# Side-chain swaps in a minibinder against a CarD-like protein

The target was a CarD-like/TRCF RNAP-interacting domain-containing protein from Bacillota.

Target sequence: MYQVGELVVYGMHGVCRVVSEEERLVDKKRLNYLALEPLSNGNSRFLVPTQNAAAMAKLQPILSKEELEAMITSENVKTGEWIREENQRKQTYRELIGSGDRKKIMRMVHTLYRHKADQSASGRKIHLCDENFLHDAEKLLIGEISIVLHLEPGQARDYIHKKLKEDA

Starting minibinder: SGEDREIFNEIKDLLKLNLSREEYAEKLQKIVEKFPDKLDVSIKTLVYFFKNGIISEQAVDAMIEMINRANAEIEKRKQ

Backbone model:
């Protein structure tokens, strides 16, 4: 069970702080929740039902510095292949962004940087949907890397570019 | 049933949005009113998302109010 004050990763919302444990009366039943507040948006809160193991399993711990550095420098993040079928690609990227699987998200970002560079070399732009996926995945990584490495968001973006874009 | 699936999908899709409490309340009202003979299904669906989903705080308040109103309407119909 995560404690109040802890940082967790919650899917597409990125790093959140556990701000309280709460009870709600819903249809005459008392339900228990952790309240999460994304660091990126202090006006939003999400309630996670603590009595539901599947819901609680969607929360993941933040990476240690050592885990982050090992993961982002791994050869595994460079093994992504471009998914040519647009609908399959969209579904895959939606699932990855929501999964909280940082290694797969880093691989997705590297693949998107490589594809974008390849298209630019041929005078073409990538599809808008792929730009949006890249932006969303970058935002998740920036949020966590800023915390783990004690960097400003711009510095975290530069770190991501150095590790994932320069080697694309 | 097809209506039951439609109710589920509309509430699911609504909860994916980032809305104010008032916007959630308005859209929930429209969904529930579309299926006036399925108030019990609408309540069950909302309770399902309370038990099994991660929900924005703004949506929580709107959902509780809708459950309470739907229960009150069911009791009224028994008279």
């Amino acid at each position: 069970m995560y404690q109040v004050g802890e940082l967790v990763v919650y899917g597409m919302h990125g790093v959140c702080r556990v701000v309280s444990e709460e009870e709600r009366l819903v249809d005459k039943k008392r339900l228990n929740y952790l309240a999460l507040e994304p660091l990126s948006n202090g006006n939003s809160r999400f309630l996670v039902p603590t009595q539901n193991a599947a819901a609680m399993a969607k929360l993941q711990p933040i990476l240690s510095k050592e885990e982050l550095e090992a993961m982002i420098t791994s050869e595994n993040v460079k093994t992504g292949e471009w998914i040519r079928e647009e609908n399959q690609r969209k579904q895959t990227y939606r699932e990855l962004i929501g999964s909280g699987d940082r290694k797969k998200i880093m691989r997705m970002v590297h693949t998107l940087y490589r594809h974008k560079a390849d298209q630019s070399a041929s005078g073409r732009k990538i599809h808008l949907c792929d730009e949006n996926f890249l932006h969303d995945a970058e935002k998740l990584l920036i949020g966590e890397i800023s915390i783990v490495l004690h960097l400003e968001p711009g510095q975290a973006r530069d770190y991501i570019h150095k590790k994932l874009k320069e080697d694309a | 049933s097809g209506e039951d699936r439609e109710i589920f999908n509309e509430i699911k899709d609504l909860l994916k949005l980032n809305l104010s409490r008032e916007e959630y309340a308005e859209k929930l009202q429209k969904i529930v009113e579309k299926f006036p003979d399925k108030l019990d299904v609408s309540i069950k669906t909302l309770v399902y998302f309370f038990k099994n989903g991660i929900i924005s705080e703004q949506a929580v308040d709107a959902m509780i109010e809708m459950i309470n109103r739907a229960n009150a309407e069911i009791e009224k119909r028994k008279q």

All structures and outcomes below were computed from models of the interface, not measured.

## 1. I67L

The swap I67L underperformed the starting design in silico by a wide margin. Ile67, in the binder's fourth helix, had rested against target Asp27, whereas leucine yielded no reliable complex. Since the two are isomers, side-chain shape probably mattered here.

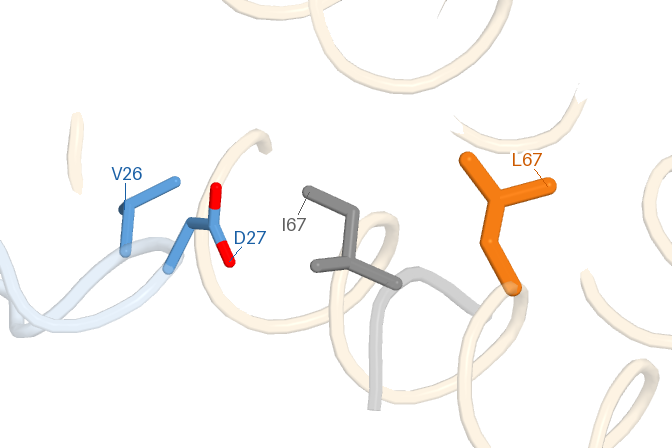
I67L is overlaid on the earlier pose near Val26 and Asp27, with the old side chain gray, the new one orange and target residues blue. The close-ups each come from a single predicted structure, whose polar contacts are dashed; the text follows the consensus of the predictions, so the two can differ.

## 2. E57K

E57K was predicted to impair binding severely. Glu57, also in helix 4, had formed a salt bridge with target Arg24 and met target Arg45 through packing and a backbone hydrogen bond. The lysine variant could not be placed with confidence. Despite the nearby target Glu22, a positive charge seemed ill suited to these arginines.

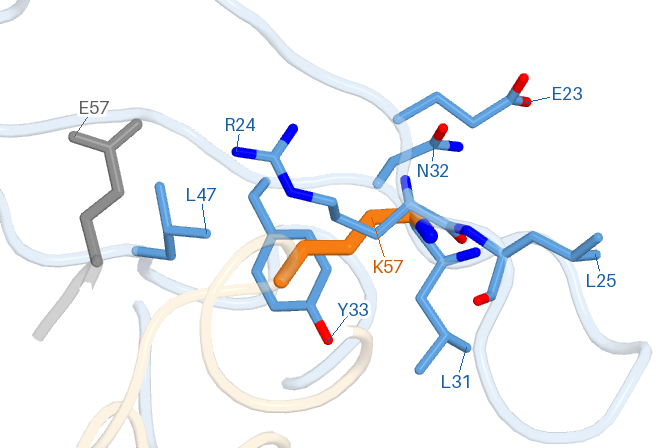
E57K is overlaid on the earlier pose near target Arg24, Tyr33 and Leu47.

## 3. K51E

K51E greatly outperformed the starting design in silico and became the incumbent. In helix 3, Lys51 had sat close to the like charge of target Lys29. Glutamate formed a salt bridge with that lysine, packed against target Leu31 and kept the backbone hydrogen bond to target Asn52. Turning repulsion into attraction plausibly explained the gain.

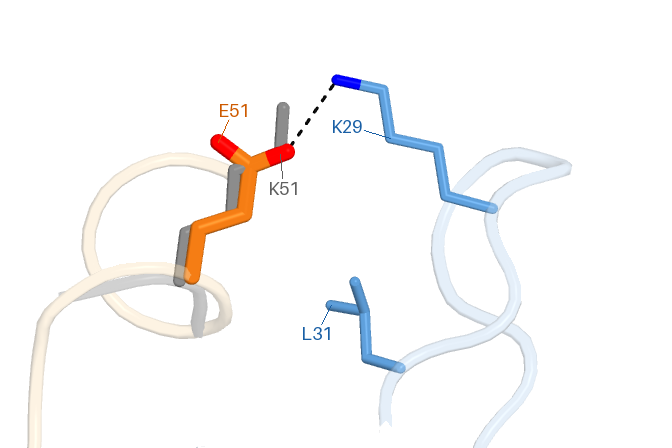
K51E is shown beside target Lys29 and Leu31.

## 4. I54V

A large predicted loss of binding followed I54V. From the loop between helices 3 and 4, Ile54 had nestled against target Tyr10, Phe46, Val48 and Lys58. Valine, one carbon smaller, retained only Tyr10 and Val48, suggesting that it underfilled this largely hydrophobic site.

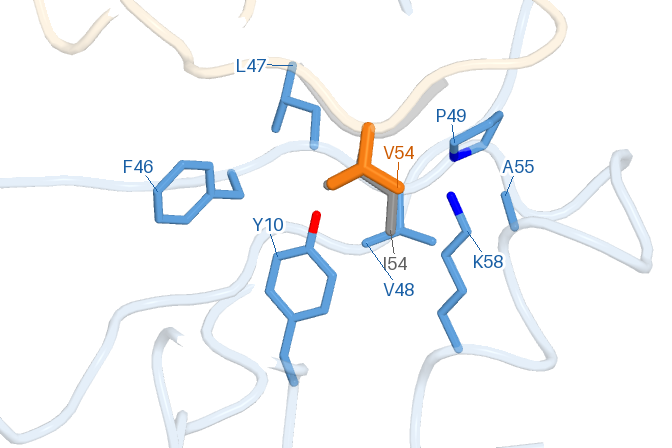
I54V is shown among target Tyr10, Phe46, Val48 and Lys58.

## 5. V60R

V60R fell far short of the incumbent in silico. Val60 in helix 4 had packed against target Leu47, and arginine left the docking uncertain. A long, charged side chain was probably hard to accommodate at this nonpolar contact.

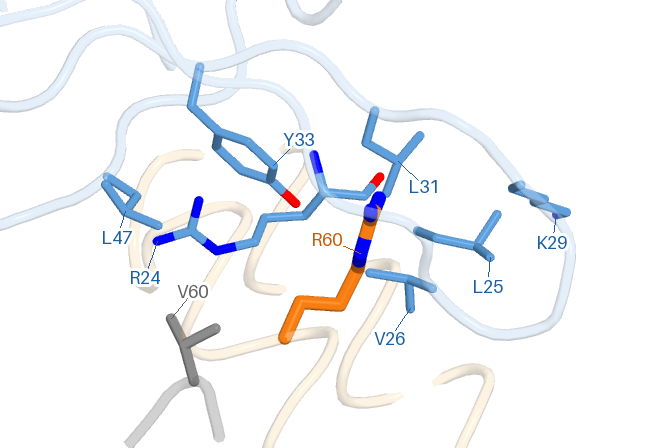
V60R is overlaid on the earlier pose near target Arg24, Val26 and Leu47.

## 6. V47D

With V47D, binding was predicted to suffer heavily. Val47 in helix 3 had leaned on target Asp27, but aspartate made no lasting contact, perhaps because the two acids repelled each other. A new salt bridge between binder Glu57 and target Arg45 did not compensate.

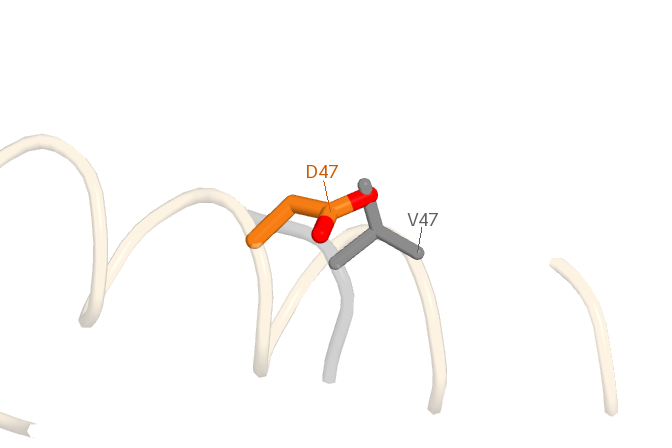
V47D is shown with the old binder overlaid on the new pose, and no target residue lies close enough to be drawn.

## 7. E57Q

E57Q also underperformed badly in silico. The incumbent's Glu57 packed against target Arg45 and hydrogen-bonded to its backbone, while glutamine gave no dependable pose. Because glutamine is similar in size but neutral, this result and E57K together pointed to a need for negative charge.

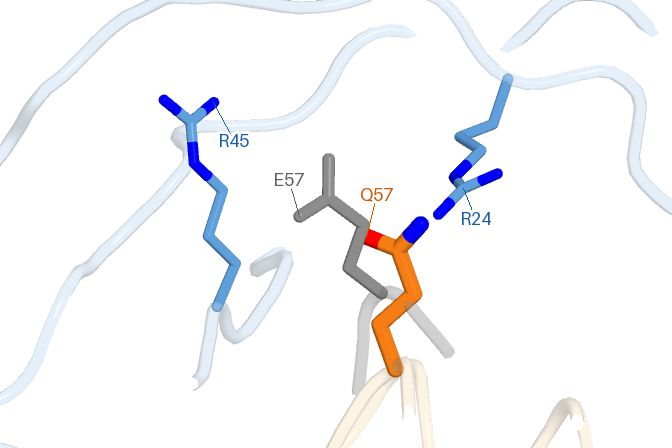
E57Q is shown beside target Arg24 and Arg45.

## 8. F50Q

The swap F50Q was predicted to weaken binding sharply. Phe50 in helix 3 had packed against target Val26 and made a backbone hydrogen bond to target Tyr33. No convincing complex emerged with glutamine, whose polar amide was presumably a poor partner for the valine.

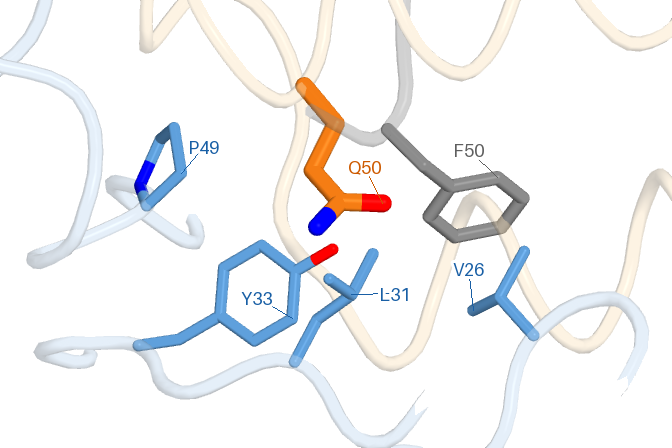
F50Q is overlaid on the earlier pose near target Val26, Leu31 and Tyr33.

## 9. E51D

In silico, E51D performed far below the incumbent. Aspartate preserved the backbone hydrogen bond to target Asn52 but lost both the salt bridge to target Lys29 and the packing on Leu31. The charge was unchanged, so glutamate's extra methylene appeared necessary for reach.

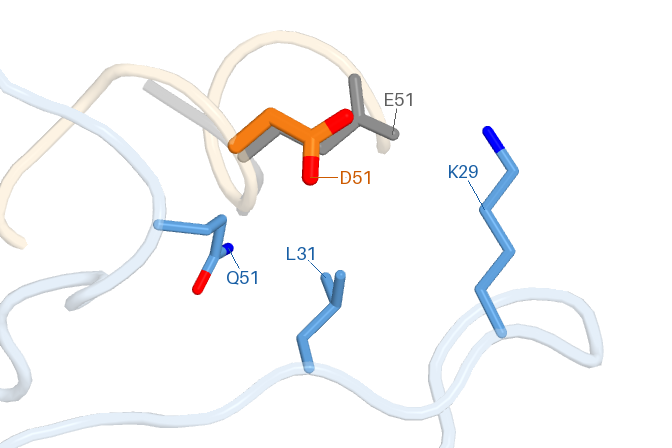
E51D is shown near target Lys29 and Leu31.

## 10. I54Y

I54Y was predicted to impair binding greatly. Isoleucine had fitted against target Tyr10, Phe46, Val48 and Lys58, but the tyrosine variant had no trustworthy pose. Taken with I54V, this suggested a site with little tolerance for either smaller or bulkier residues.

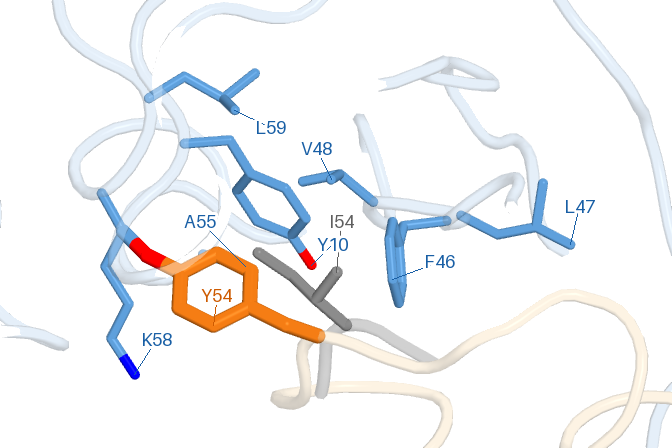
I54Y is shown among target Tyr10, Phe46, Val48 and Lys58.

## 11. F50A

F50A underperformed the incumbent in silico, again by a large margin. With a methyl group replacing the ring that had covered target Val26, the binder's placement became uncertain. Alanine is nonpolar but was probably too small to sustain that packing.

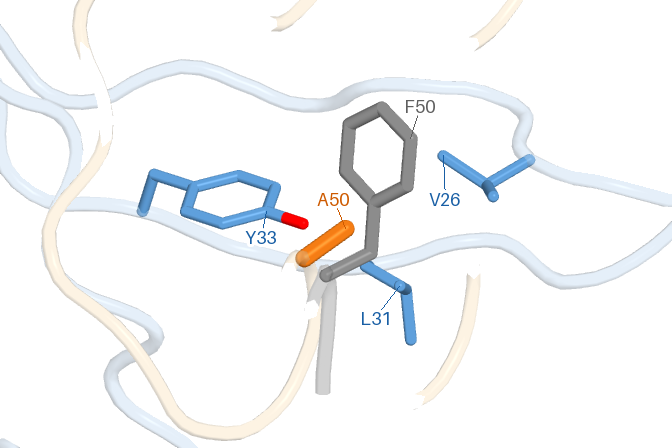
F50A is overlaid on the earlier pose near target Val26, Leu31 and Tyr33.

## 12. G53E

G53E was predicted to improve binding and joined K51E in the incumbent. Gly53, in the binder's loop, had only grazed target Leu47 and Pro49. Glutamate formed a salt bridge with target Lys58, and the gain likely came from placing a complementary charge where there had been no side chain.

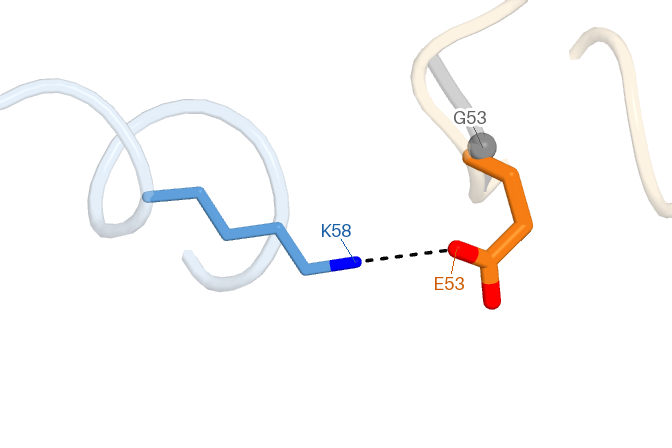
G53E is shown beside target Lys58.

## 13. E51N

The incumbent outperformed E51N in silico. Like aspartate, asparagine kept the backbone hydrogen bond to target Asn52 but lost target Lys29 and Leu31, consistent with a need for both length and charge. Binder Val60 and Ile64 gained packing on target Arg24, without offsetting the loss.

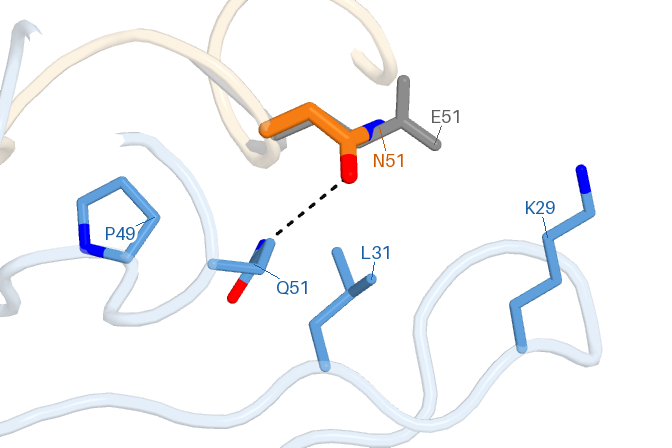
E51N is shown near target Lys29 and Leu31.

## 14. F50L

F50L outperformed the incumbent in silico and was carried forward. Leucine retained the packing on target Val26 and the backbone hydrogen bond to target Tyr33. Elsewhere, binder Asp61 gained a salt bridge with target Arg24, binder Ile64 packed against that arginine, and binder Glu57 reached target Leu47, although Glu51 lost its backbone hydrogen bond to target Asn52. A more compact but still substantial hydrophobic residue may have let helix 4 settle closer.

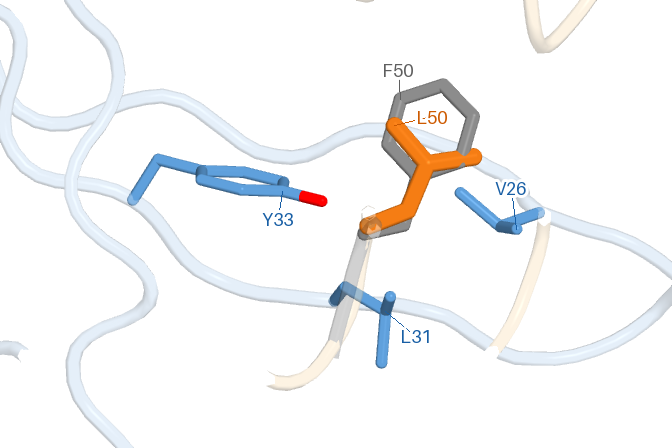
F50L is shown near target Val26, Leu31 and Tyr33.

## 15. I55L

I55L left predicted binding essentially unchanged and was not kept. Both residues joined the binder's loop to target Leu47 through a hydrogen bond between backbones, an interaction that need not depend on side-chain branching.

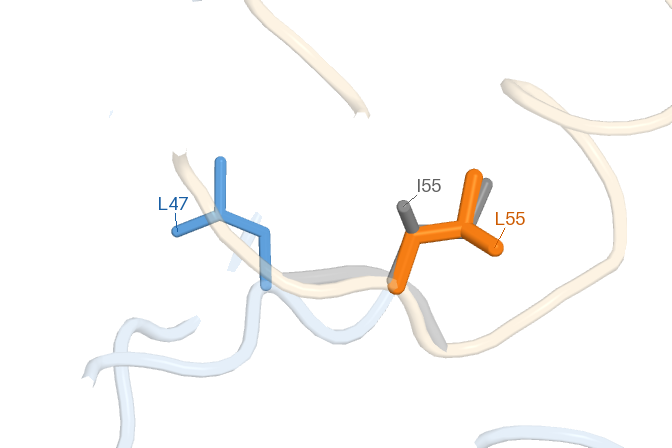
I55L is shown beside target Leu47.

## 16. D61F

Predicted binding deteriorated steeply with D61F. Asp61 in helix 4 had paired with target Arg24, and phenylalanine produced no credible docked structure. The lost charge, the added bulk or both could have been responsible.

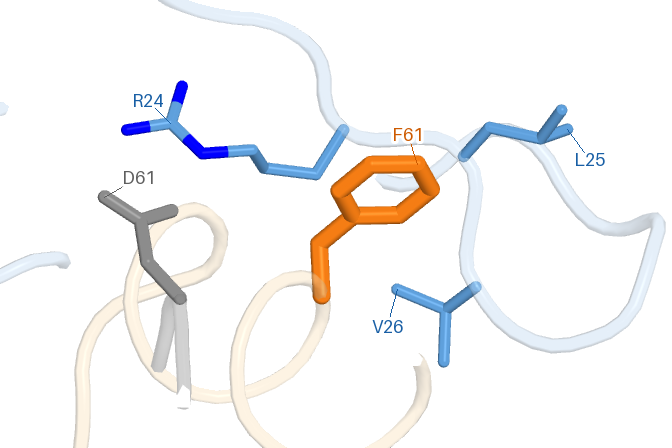
D61F is overlaid on the earlier pose near target Arg24, Leu25 and Val26.

## 17. S56R

S56R performed on a par with the incumbent in silico, so serine remained. Either residue at this loop position packed against target Phe46, and the longer, charged side chain found no additional partner.

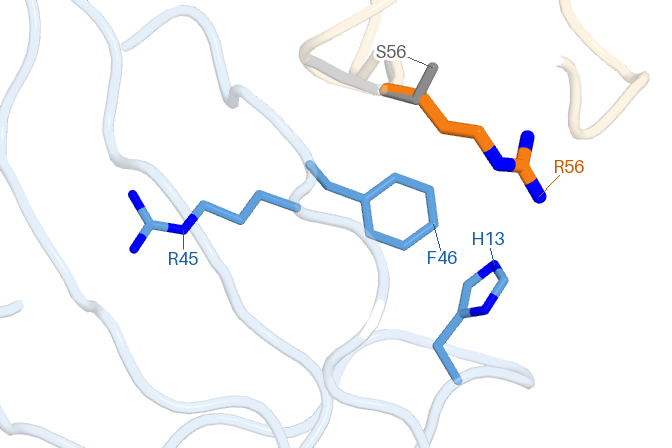
S56R is shown near target His13, Arg45 and Phe46.

## The final design and the target's preferences

The best design combined K51E, G53E and F50L. It had a confidently modelled interface and far outperformed the starting design in silico.

Final sequence: SGEDREIFNEIKDLLKLNLSREEYAEKLQKIVEKFPDKLDVSIKTLVYFLENEIISEQAVDAMIEMINRANAEIEKRKQ

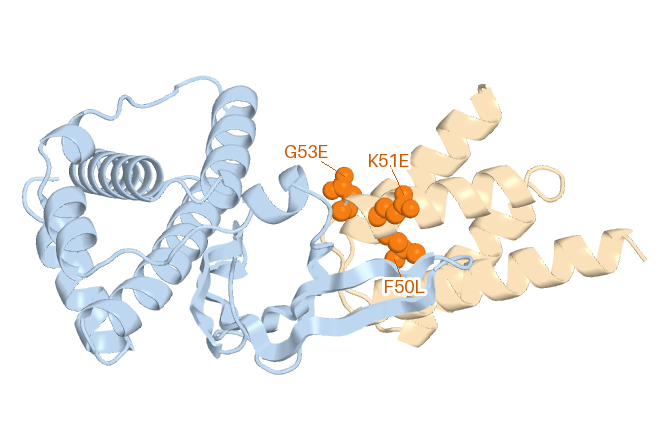
The final complex is shown with the target pale blue, the binder pale orange and the side chains changed from the start as orange spheres.

The predictions favored acidic binder residues facing the target's basic ones: Glu51 at Lys29, Glu53 at Lys58, and Glu57 and Asp61 at Arg24. Position 51 needed glutamate's length as well as its charge, and position 57 tolerated neither lysine nor glutamine.

They also favored closely fitted nonpolar side chains. Binder Ile54 suited the site around target Tyr10, Phe46 and Val48, while leucine was the best residue tried at position 50, against target Val26. Binder Val60 rested on target Leu47, and binder Val47 and Ile67 on target Asp27. Positions 55 and 56 each accepted the one alternative tried.

The changes to avoid, on these predictions, were positive charge facing the target's lysines and arginines, charged residues in place of either valine, a small or polar residue at 50, a smaller or bulkier one at 54, and an aromatic ring at 61. Even exchanging isoleucine for leucine was costly at 67.